Student: The target is a zinc ribbon domain-containing protein from Eubacteriales: MFEKLHSTSQYKIVEETANGRRYCFYCDVSKTAVFTTGPVCADSPETELLLAWGQARSYFNGCSECGRWIRDEAYNIDEMKCIECAPNKIIPRFCTDCGSPLESGTDRCPRCGRQPGNRVAAG

The starting nanobody, numbered sequentially like the target, is: EVQLVESGGGLVQAGGSLRLSCAASGSIFRTSAVGWYRQAPGKQRVVVASINRNGDADYSNSVKGRFTISRDNAKNTVYLQMNSLKPEDTAVYYCWLVTPDSPDYWGQGTQVTVSS

In silico complex, binder last:
């Protein structure tokens, strides 16, 4: 039932400092940055990554089907799956930035004003 | 801007306990990751424990089983209960806070000294 979950989302090390490395974790579906950690340093690369991920994990949802880590806006909460594993079958779309439901054909989220589902910024 | 104020440091004998507190100003505490770092003399500042906005805690291996981090969102405060203290826990302990939308914030630090 559980636990196809990946150990973390995709990430990059975005800064190396005297106090450790800072990790940026990305949504595995939208490919957008979600959370950048504080400096983390540990006695092994595996432990360091786990400490870093621990700071970031609460901003992600685990997809119950594929095990990927997904920001709120790309997560189908009713199915507990990412939007790729639970594709929309003419079901309301949600704003990828704030999660508000969108009417068909809208250019802007009525709640946050952003253009939902528009291109991912090249990063 | 967030201000972080630590308290609870001091001198304690090995085997003893201390509880650190860190009060955060402003409105972003509930959505933050918060934690404790420490810096021993001549060493780098390293993460000790962190707790995410959902209350899930993570610990460095050196303190696991001895230290407990917790948060109280109503009081904008994070705590570190430190039990079974050892001389190697002697350090300045720094409160740390970050959100997806902010830079890191750091407290001024509170000294913990564990005598043998």
């Amino acid at each position: 039932m559980f636990e196809k979950l990946h150990s973390t989302s995709q990430y990059k090390i975005v800064e190396e400092t005297a106090n450790g490395r800072r990790y940026c974790f990305y949504c595995d579906v939208s490919k957008t940055a979600v959370f950048t950690t504080g400096p983390v340093c540990a006695d092994s690369p595996e432990t360091e990554l786990l400490l870093a991920w621990g700071q970031a994990r609460s901003y992600f949802n685990g997809c119950s089907e594929c095990g990927r880590w997904i920001r709120d806006e790309a997560y189908n909460i009713d199915e507990m799956k990412c939007i790729e594993c639970a594709p929309n079958k003419i079901i309301p779309r949600f704003c990828t930035d704030c999660g508000s439901p969108l009417e068909s054909g809208t250019d802007r989220c009525p709640r946050c004003g952003r253009q939902p589902g528009n291109r991912v910024a090249a990063g | 801007e967030v201000q972080l104020v630590e308290s609870g440091g001091g001198l304690v004998q090995a085997g003893g306990s201390l509880r650190l507190s860190c009060a955060a100003s402003g409105s972003i505490f509930r959505t933050s990751a918060v934690g404790w770092y420490r810096q021993a003399p001549g060493k780098q500042r390293v993460v000790v424990a962190s707790i995410n906005r959902n209350g899930d805690a993570d610990y460095s291996n050196s303190v696991k089983g001895r230290f407990t981090i917790s948060r109280d969102n109503a009081k904008n405060t994070v705590y570190l209960q430190m039990n079974s203290l050892k001389p190697e826990d002697t350090a300045v302990y720094y409160c740390w806070l970050v959100t997806p939308d902010s830079p890191d914030y750091w407290g001024q630090g509170t000294q913990v000294t564990v005598s043998s």

Tutor: Every structure here is a prediction, and every verdict on binding is computed from those structures rather than measured.

Student: The first trial changes the binder's Ala33 to Ile, in CDR1. What happens?

Tutor: It is expected to enhance affinity. Alanine touches the target's Phe35 and makes a backbone hydrogen bond to its Tyr59. Isoleucine gives up that bond but lies against the target's Phe35, Gln55 and Tyr59, probably filling the space between strand and helix better. Although the binder's Asn54 loses its packing on the target's Ser58, this becomes the best design so far.

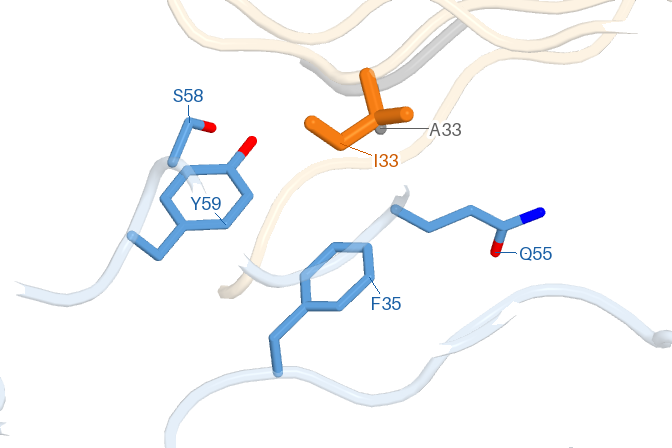
Ala33 to Ile beside the target's Phe35, Gln55, Ser58 and Tyr59, with the old side chain gray, the new one orange and target residues blue. Throughout, dashed lines are the polar contacts of just the one model drawn; the text goes by what most predictions agree on, which may be fewer bonds.

Student: What about Trp96 to Leu with Asp104 to Phe, both in CDR3?

Tutor: The pair is expected to reduce affinity sharply, and no reliable pose emerges. Trp96 rests on the target's Gly38 and Gln55, while Asp104 forms a salt bridge with its Arg22. Leucine offers less surface and phenylalanine has no charge, so either could be responsible.

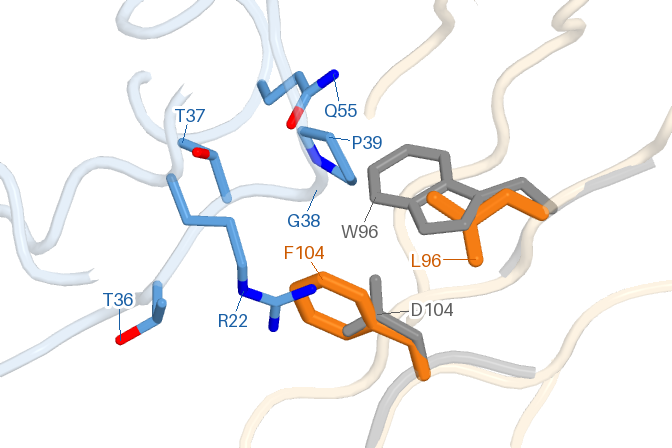
Trp96 to Leu and Asp104 to Phe, overlaid on the earlier pose near the target's Arg22, Gly38 and Gln55.

Student: And Arg53 to Met in CDR2, with Val98 to Leu and Ser102 to Asp in CDR3?

Tutor: Expect a large reduction in affinity, with the binder's placement uncertain. Arg53 hydrogen bonds to the backbone of the target's Ser58 and leans on its Ser58 and Tyr59, which methionine can only partly imitate. Val98 touches the target's Phe35, and Ser102 has no lasting contact. The three effects cannot be separated.

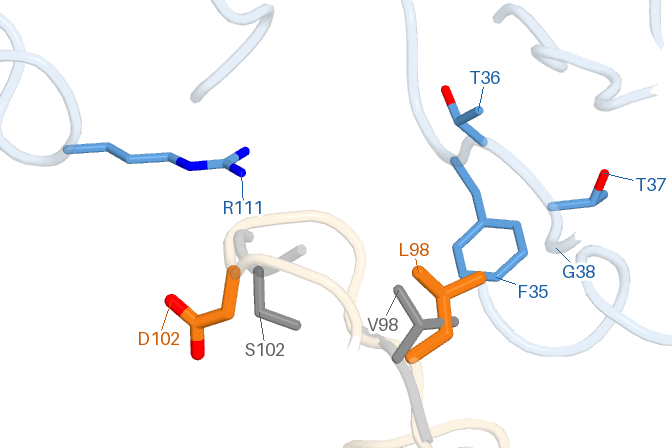
Val98 to Leu and Ser102 to Asp, overlaid on the earlier pose near the target's Phe35, Thr37 and Arg111.

Student: Next come Asn54 to Ser and Asp58 to Tyr in CDR2, plus Pro100 to Val.

Tutor: These are expected to reduce affinity greatly and yield no dependable complex. Asn54 only grazes the target, but Asp58 pairs with the target's Arg57, and Pro100 in CDR3 nestles against its Phe35 and Tyr59. Losing the charge or the rigid ring may matter.

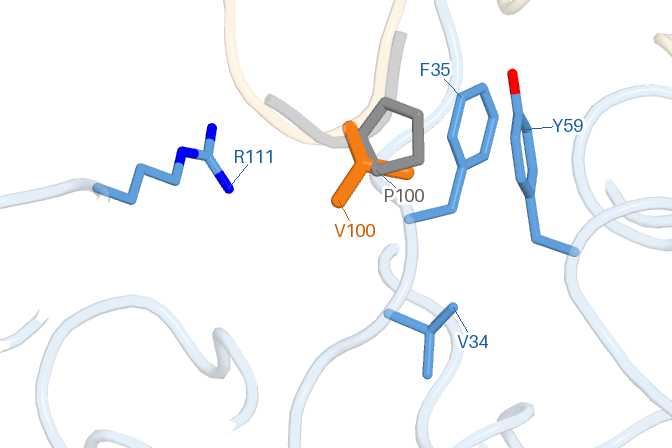
Pro100 to Val, overlaid on the earlier pose near the target's Val34, Phe35 and Tyr59.

Student: What does Asp58 to Ala do alone?

Tutor: Predicted affinity drops steeply. The salt bridge to the target's Arg57 disappears, and alanine hardly reaches its Leu51. The binder's Arg53 also stops packing on the target's Ser58. A methyl group apparently cannot make up for the lost charge pair.

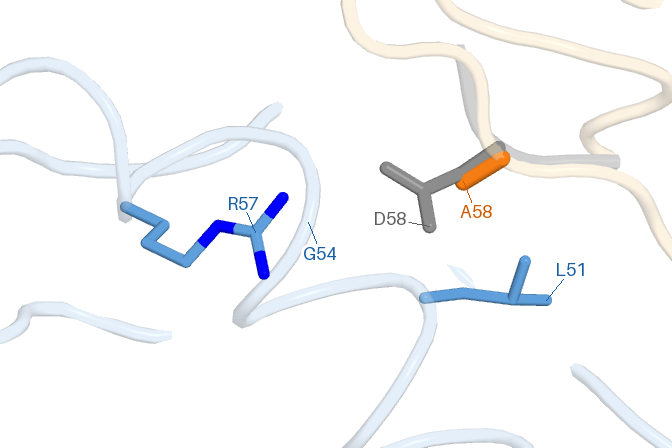
Asp58 to Ala beside the target's Leu51, Gly54 and Arg57.

Student: How about Ser32 to Phe in CDR1, with Asn54 to Tyr and Asp58 to Gln?

Tutor: A large reduction in affinity is expected, without a trustworthy pose. Ser32 and Asn54 only skim the target's Tyr59 and Ser58, respectively, and aromatic rings might crowd there. Neutral glutamine also cannot keep the salt bridge to its Arg57.

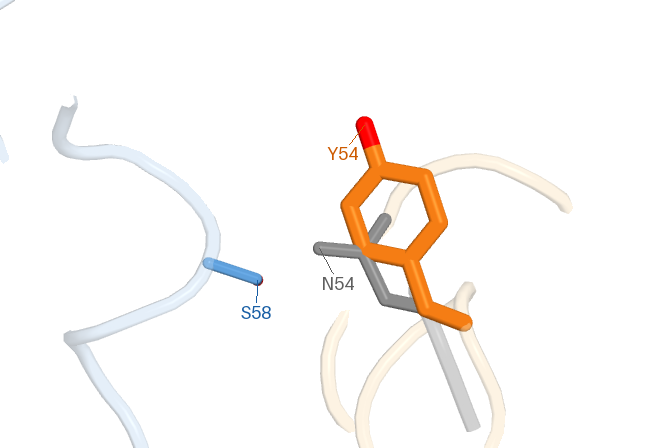
Asn54 to Tyr, overlaid on the earlier pose beside the target's Ser58.

Student: Suppose the binder takes Ile33 to Phe, Arg53 to Gln and, in CDR2, its own Tyr59 to Glu.

Tutor: That is expected to reduce affinity severely, leaving the pose unresolved. Phenylalanine may be too big for isoleucine's place among the target's Phe35, Gln55 and Tyr59, and glutamine may fall short of its Ser58. The binder's Tyr59 merely brushes the target's Leu51.

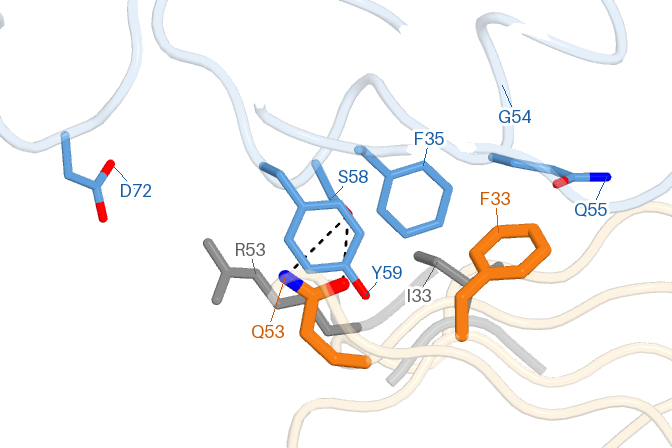
Ile33 to Phe and Arg53 to Gln near the target's Phe35, Gln55, Ser58 and Tyr59.

Student: What of Asp56 to Glu in CDR2, with the binder's Tyr59 to Phe and Val98 to Gly?

Tutor: Together they are expected to enhance affinity. Asp56 scarcely meets the target's Arg57, whereas the longer glutamate forms a salt bridge with it. Phe59 still only brushes the target's Leu51. Gly98 gives up most contact with the target's Phe35, and Trp96 gains packing on its Thr37. The bridge is a plausible cause, though nothing isolates it. All three carry forward in the best design so far.

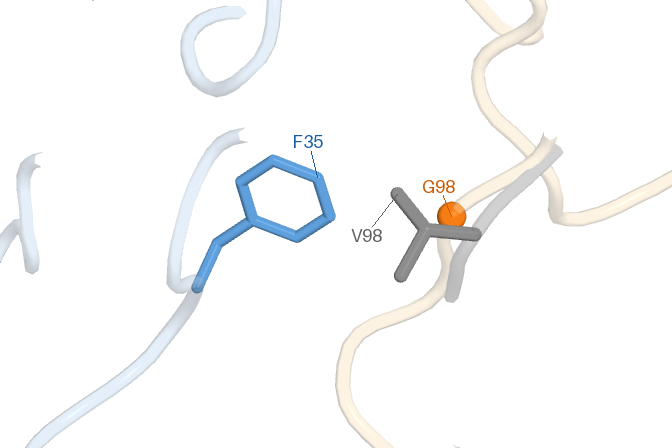
Val98 to Gly beside the target's Phe35.

Student: Now Thr31 to Ile in CDR1, Asp58 to Glu and Asp104 to Glu?

Tutor: Affinity is expected to stay about level, so they are not kept. Position 31 bonds to the target's Tyr59 through its backbone, which isoleucine preserves. The glutamates retain the bridges to the target's Arg57 and Arg22, and Glu58 adds contact with its Gly54. The binder's Ile33 swaps packing on the target's Tyr59 for a backbone hydrogen bond, while Trp106 comes off the target's Pro39.

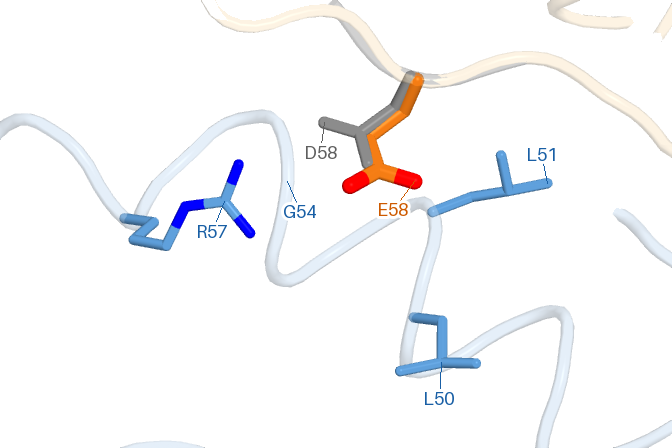
Asp58 to Glu beside the target's Leu50, Leu51, Gly54 and Arg57.

Student: And Asp58 to Val by itself?

Tutor: Little change in affinity is expected, and aspartate stays. Valine trades the salt bridge for nonpolar contact with the target's Leu51 and Gly54. That packing may compensate where alanine's could not, or Glu56, absent in the alanine trial, may now satisfy the target's Arg57.

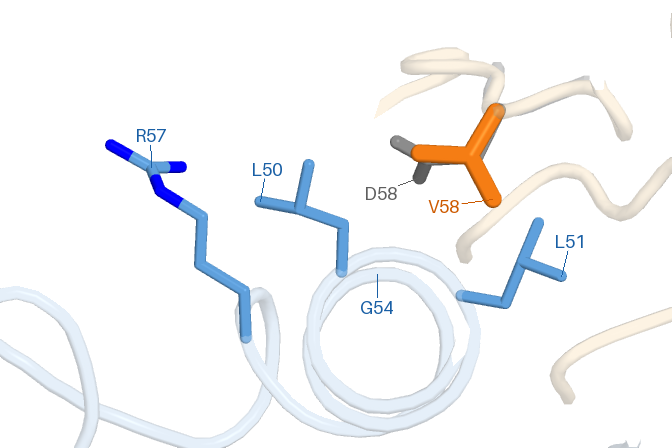
Asp58 to Val beside the target's Leu50, Leu51, Gly54 and Arg57.

Student: What follows from Asn54 to Gln?

Tutor: Predicted affinity is essentially unchanged. The longer glutamine settles against the target's Ser58, which asparagine only grazes, but the added contact brings no evident benefit. Asn54 remains.

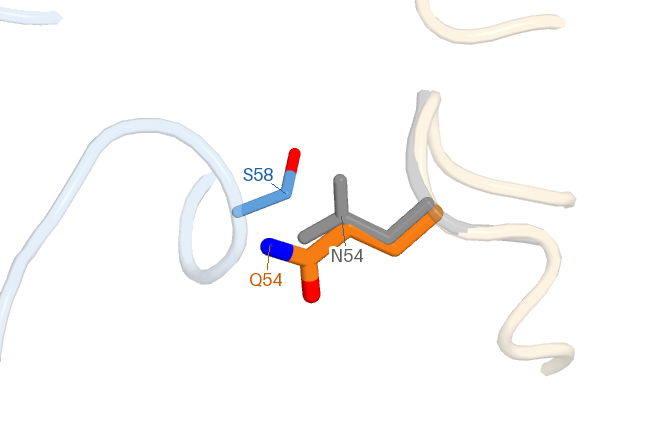
Asn54 to Gln beside the target's Ser58.

Student: Then Ser32 to Ala, Asp58 to Asn and Pro100 to Arg?

Tutor: This set is expected to reduce affinity heavily, with no credible pose. Ser32 has little contact to lose, and valine shows that position 58 can do without its charge. I therefore suspect the long, charged arginine replacing proline against the target's Phe35 and Tyr59.

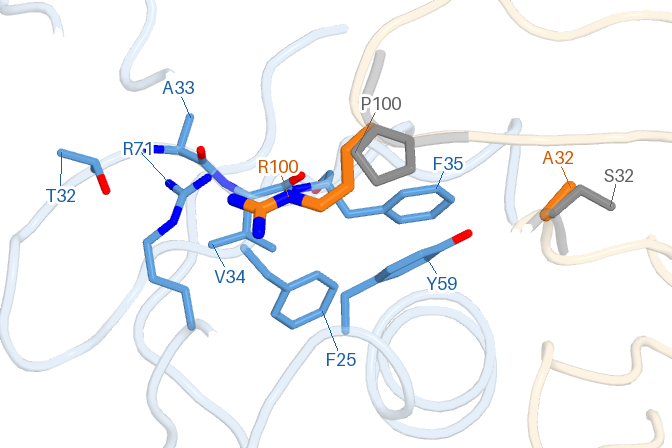
Pro100 to Arg and Ser32 to Ala, overlaid on the earlier pose near the target's Val34, Phe35, Tyr59 and Arg71.

Student: How does Pro100 to Phe fare alone?

Tutor: It is expected to reduce affinity. Phenylalanine lies against the target's Val34 instead of its Phe35 and Tyr59, and Trp96 loses touch with the target's Thr37. Proline's compact shape or its restraint on the loop seems to matter beyond simply being nonpolar.

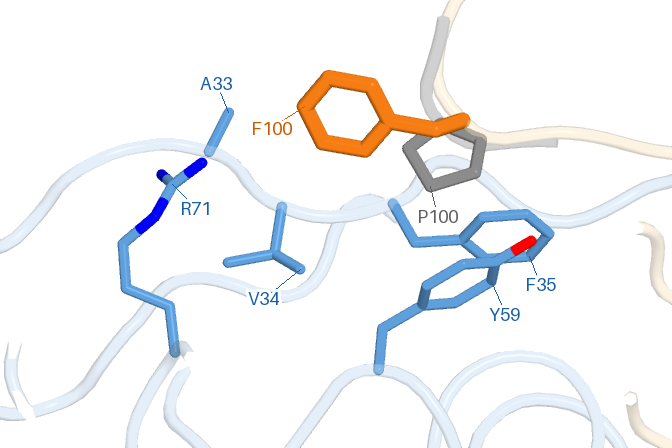
Pro100 to Phe beside the target's Val34, Phe35 and Tyr59.

Student: What about Asn52 to Pro in CDR2, Glu56 to Trp, and Asp101 to Gly in CDR3?

Tutor: The expected result is much reduced affinity. Proline still touches the target's Ser58, as asparagine does, but tryptophan forfeits the Arg57 salt bridge, and glycine loses a faint contact with the target's Arg111. The binder's Ile33, Arg53 and Trp96 each shed some packing, though Ile33 gains a backbone hydrogen bond. The lost bridge or a distorted CDR2 could explain it.

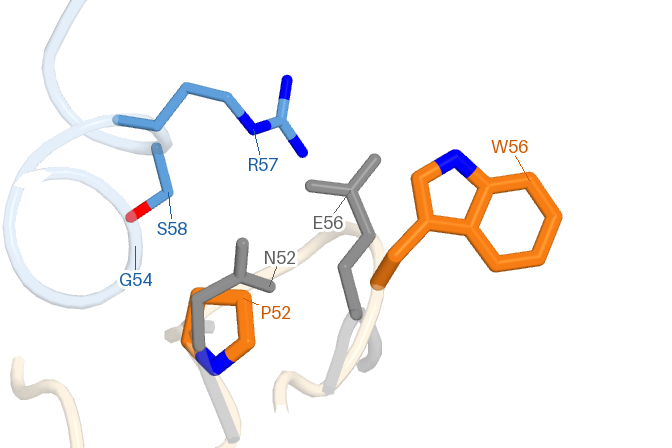
Asn52 to Pro and Glu56 to Trp beside the target's Gly54, Arg57 and Ser58.

Student: And Arg53 to Asp?

Tutor: That substitution is expected to reduce affinity. Aspartate hydrogen bonds to the target's Ser58, but arginine's bond to that residue's backbone is gone, along with its packing on the target's Ser58 and Tyr59. Arginine's reach and positive charge probably both suit this end of the helix.

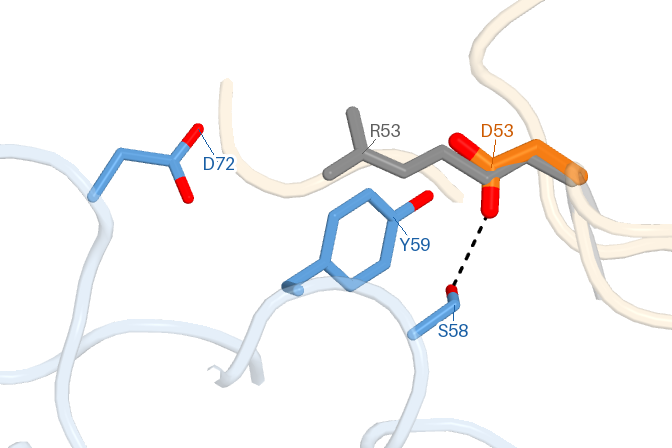
Arg53 to Asp near the target's Ser58, Tyr59 and Asp72.

Student: What happens with Ile33 to Thr, plus Thr99 to Asp in CDR3?

Tutor: Enhanced affinity is expected, making this the best design so far. Threonine gives up isoleucine's packing on the target's Phe35 and Tyr59 but stays against its Gln55. It hydrogen bonds to that glutamine's backbone, and to the target's Tyr59 through both side chain and backbone. Position 99 remains peripheral, and Trp96 loses its contact with the target's Thr37. The new bonds likely help, although Asp99 may contribute.

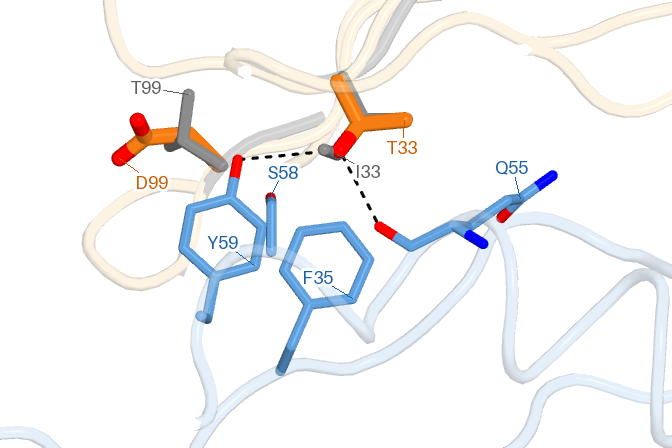
Ile33 to Thr and Thr99 to Asp near the target's Phe35, Gln55, Ser58 and Tyr59.

Student: How about Asn52 to Asp with Trp96 to Asp?

Tutor: Predicted affinity falls dramatically, and no convincing pose remains. Asn52 sits against the target's Ser58, and Trp96 covers its Gly38 and Gln55. Replacing that broad ring with a small charged group is the likelier problem, but neither substitution is seen alone.

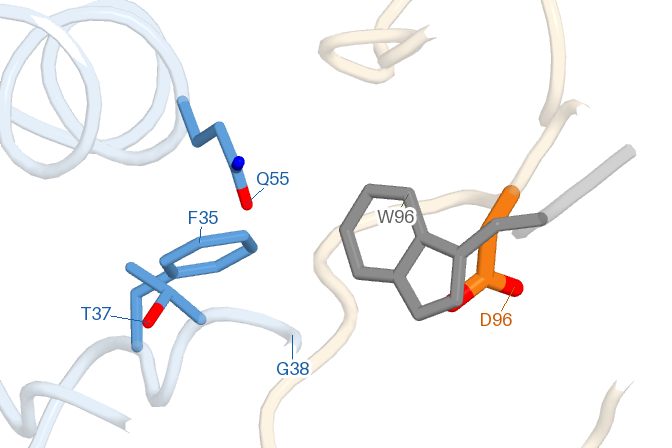
Trp96 to Asp near the target's Phe35, Thr37, Gly38 and Gln55.

Student: And Arg53 to Pro, Asn54 to Gln and Asp104 to Thr?

Tutor: They are expected to reduce affinity substantially, with the binder's position in doubt. Gln54 made little predicted difference earlier. Suspicion falls on proline, which cannot donate arginine's hydrogen bond to the target's Ser58, and threonine, which cannot form a salt bridge with its Arg22.

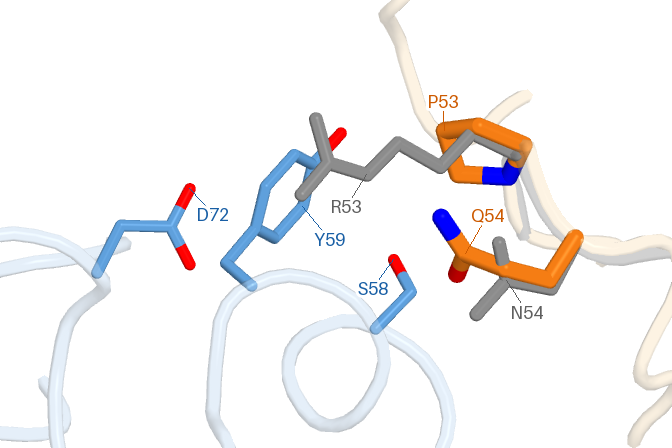
Arg53 to Pro and Asn54 to Gln, overlaid on the earlier pose near the target's Ser58, Tyr59 and Asp72.

Student: What about Glu56 to Tyr with Asp104 to Leu?

Tutor: A major reduction in affinity is expected, again without a reliable complex. The original acids pair with the target's Arg57 and Arg22, respectively, and neither replacement is charged. Losing either bridge, or both, may account for it.

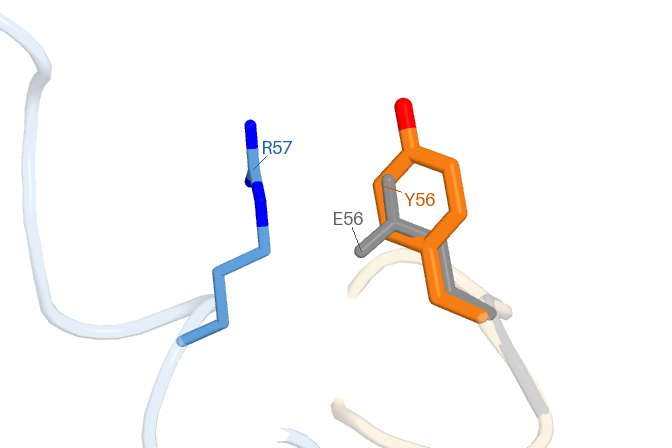
Glu56 to Tyr, overlaid on the earlier pose beside the target's Arg57.

Student: Which design is best overall?

Tutor: The one carrying Thr33, Glu56, Phe59, Gly98 and Asp99. Its interface is confidently modelled, and it is expected to have much higher affinity than the start. Its sequence is: EVQLVESGGGLVQAGGSLRLSCAASGSIFRTSTVGWYRQAPGKQRVVVASINRNGEADFSNSVKGRFTISRDNAKNTVYLQMNSLKPEDTAVYYCWLGDPDSPDYWGQGTQVTVSS

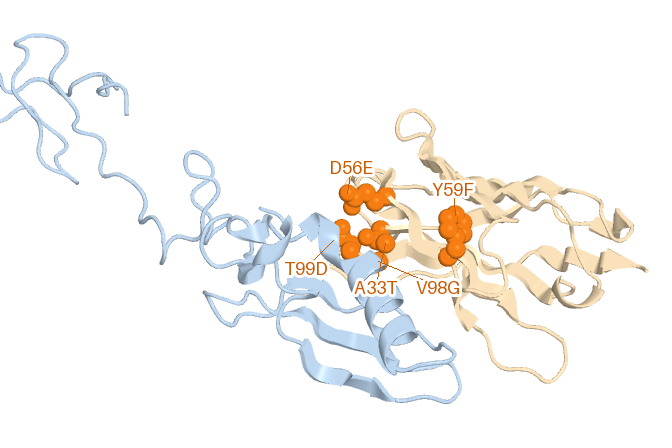
The final complex, with the target pale blue, the binder pale orange and side chains that differ from the start as orange spheres.

Student: So what does this target want from a binder?

Tutor: Along the target's helix, the predictions favor a small, branched hydrogen bonder at binder position 33, facing Gln55 and Tyr59, and a long arginine at 53 reaching Ser58 and Tyr59. They favor compact proline at 100 against the target's Phe35 and Tyr59, and broad tryptophan at 96 over its Gly38 and Gln55. Acids at 56 and 104 suit the target's Arg57 and Arg22, while 58 accepts an acid or, with Glu56 present, valine. The evidence for 56, 96 and 104 comes only from combined substitutions.

The framework takes part too, though it is never varied: Tyr37 and Trp106 meet the target's Pro39, and Gln44 and Arg45 meet its Ala18 and Asn19.

The predictions argue against bulky residues at 100, an acid at 53, and alanine at 58 when no other acid pairs with the target's Arg57. More tentatively, they discourage shrinking Trp96 or removing the charge at 56 or 104.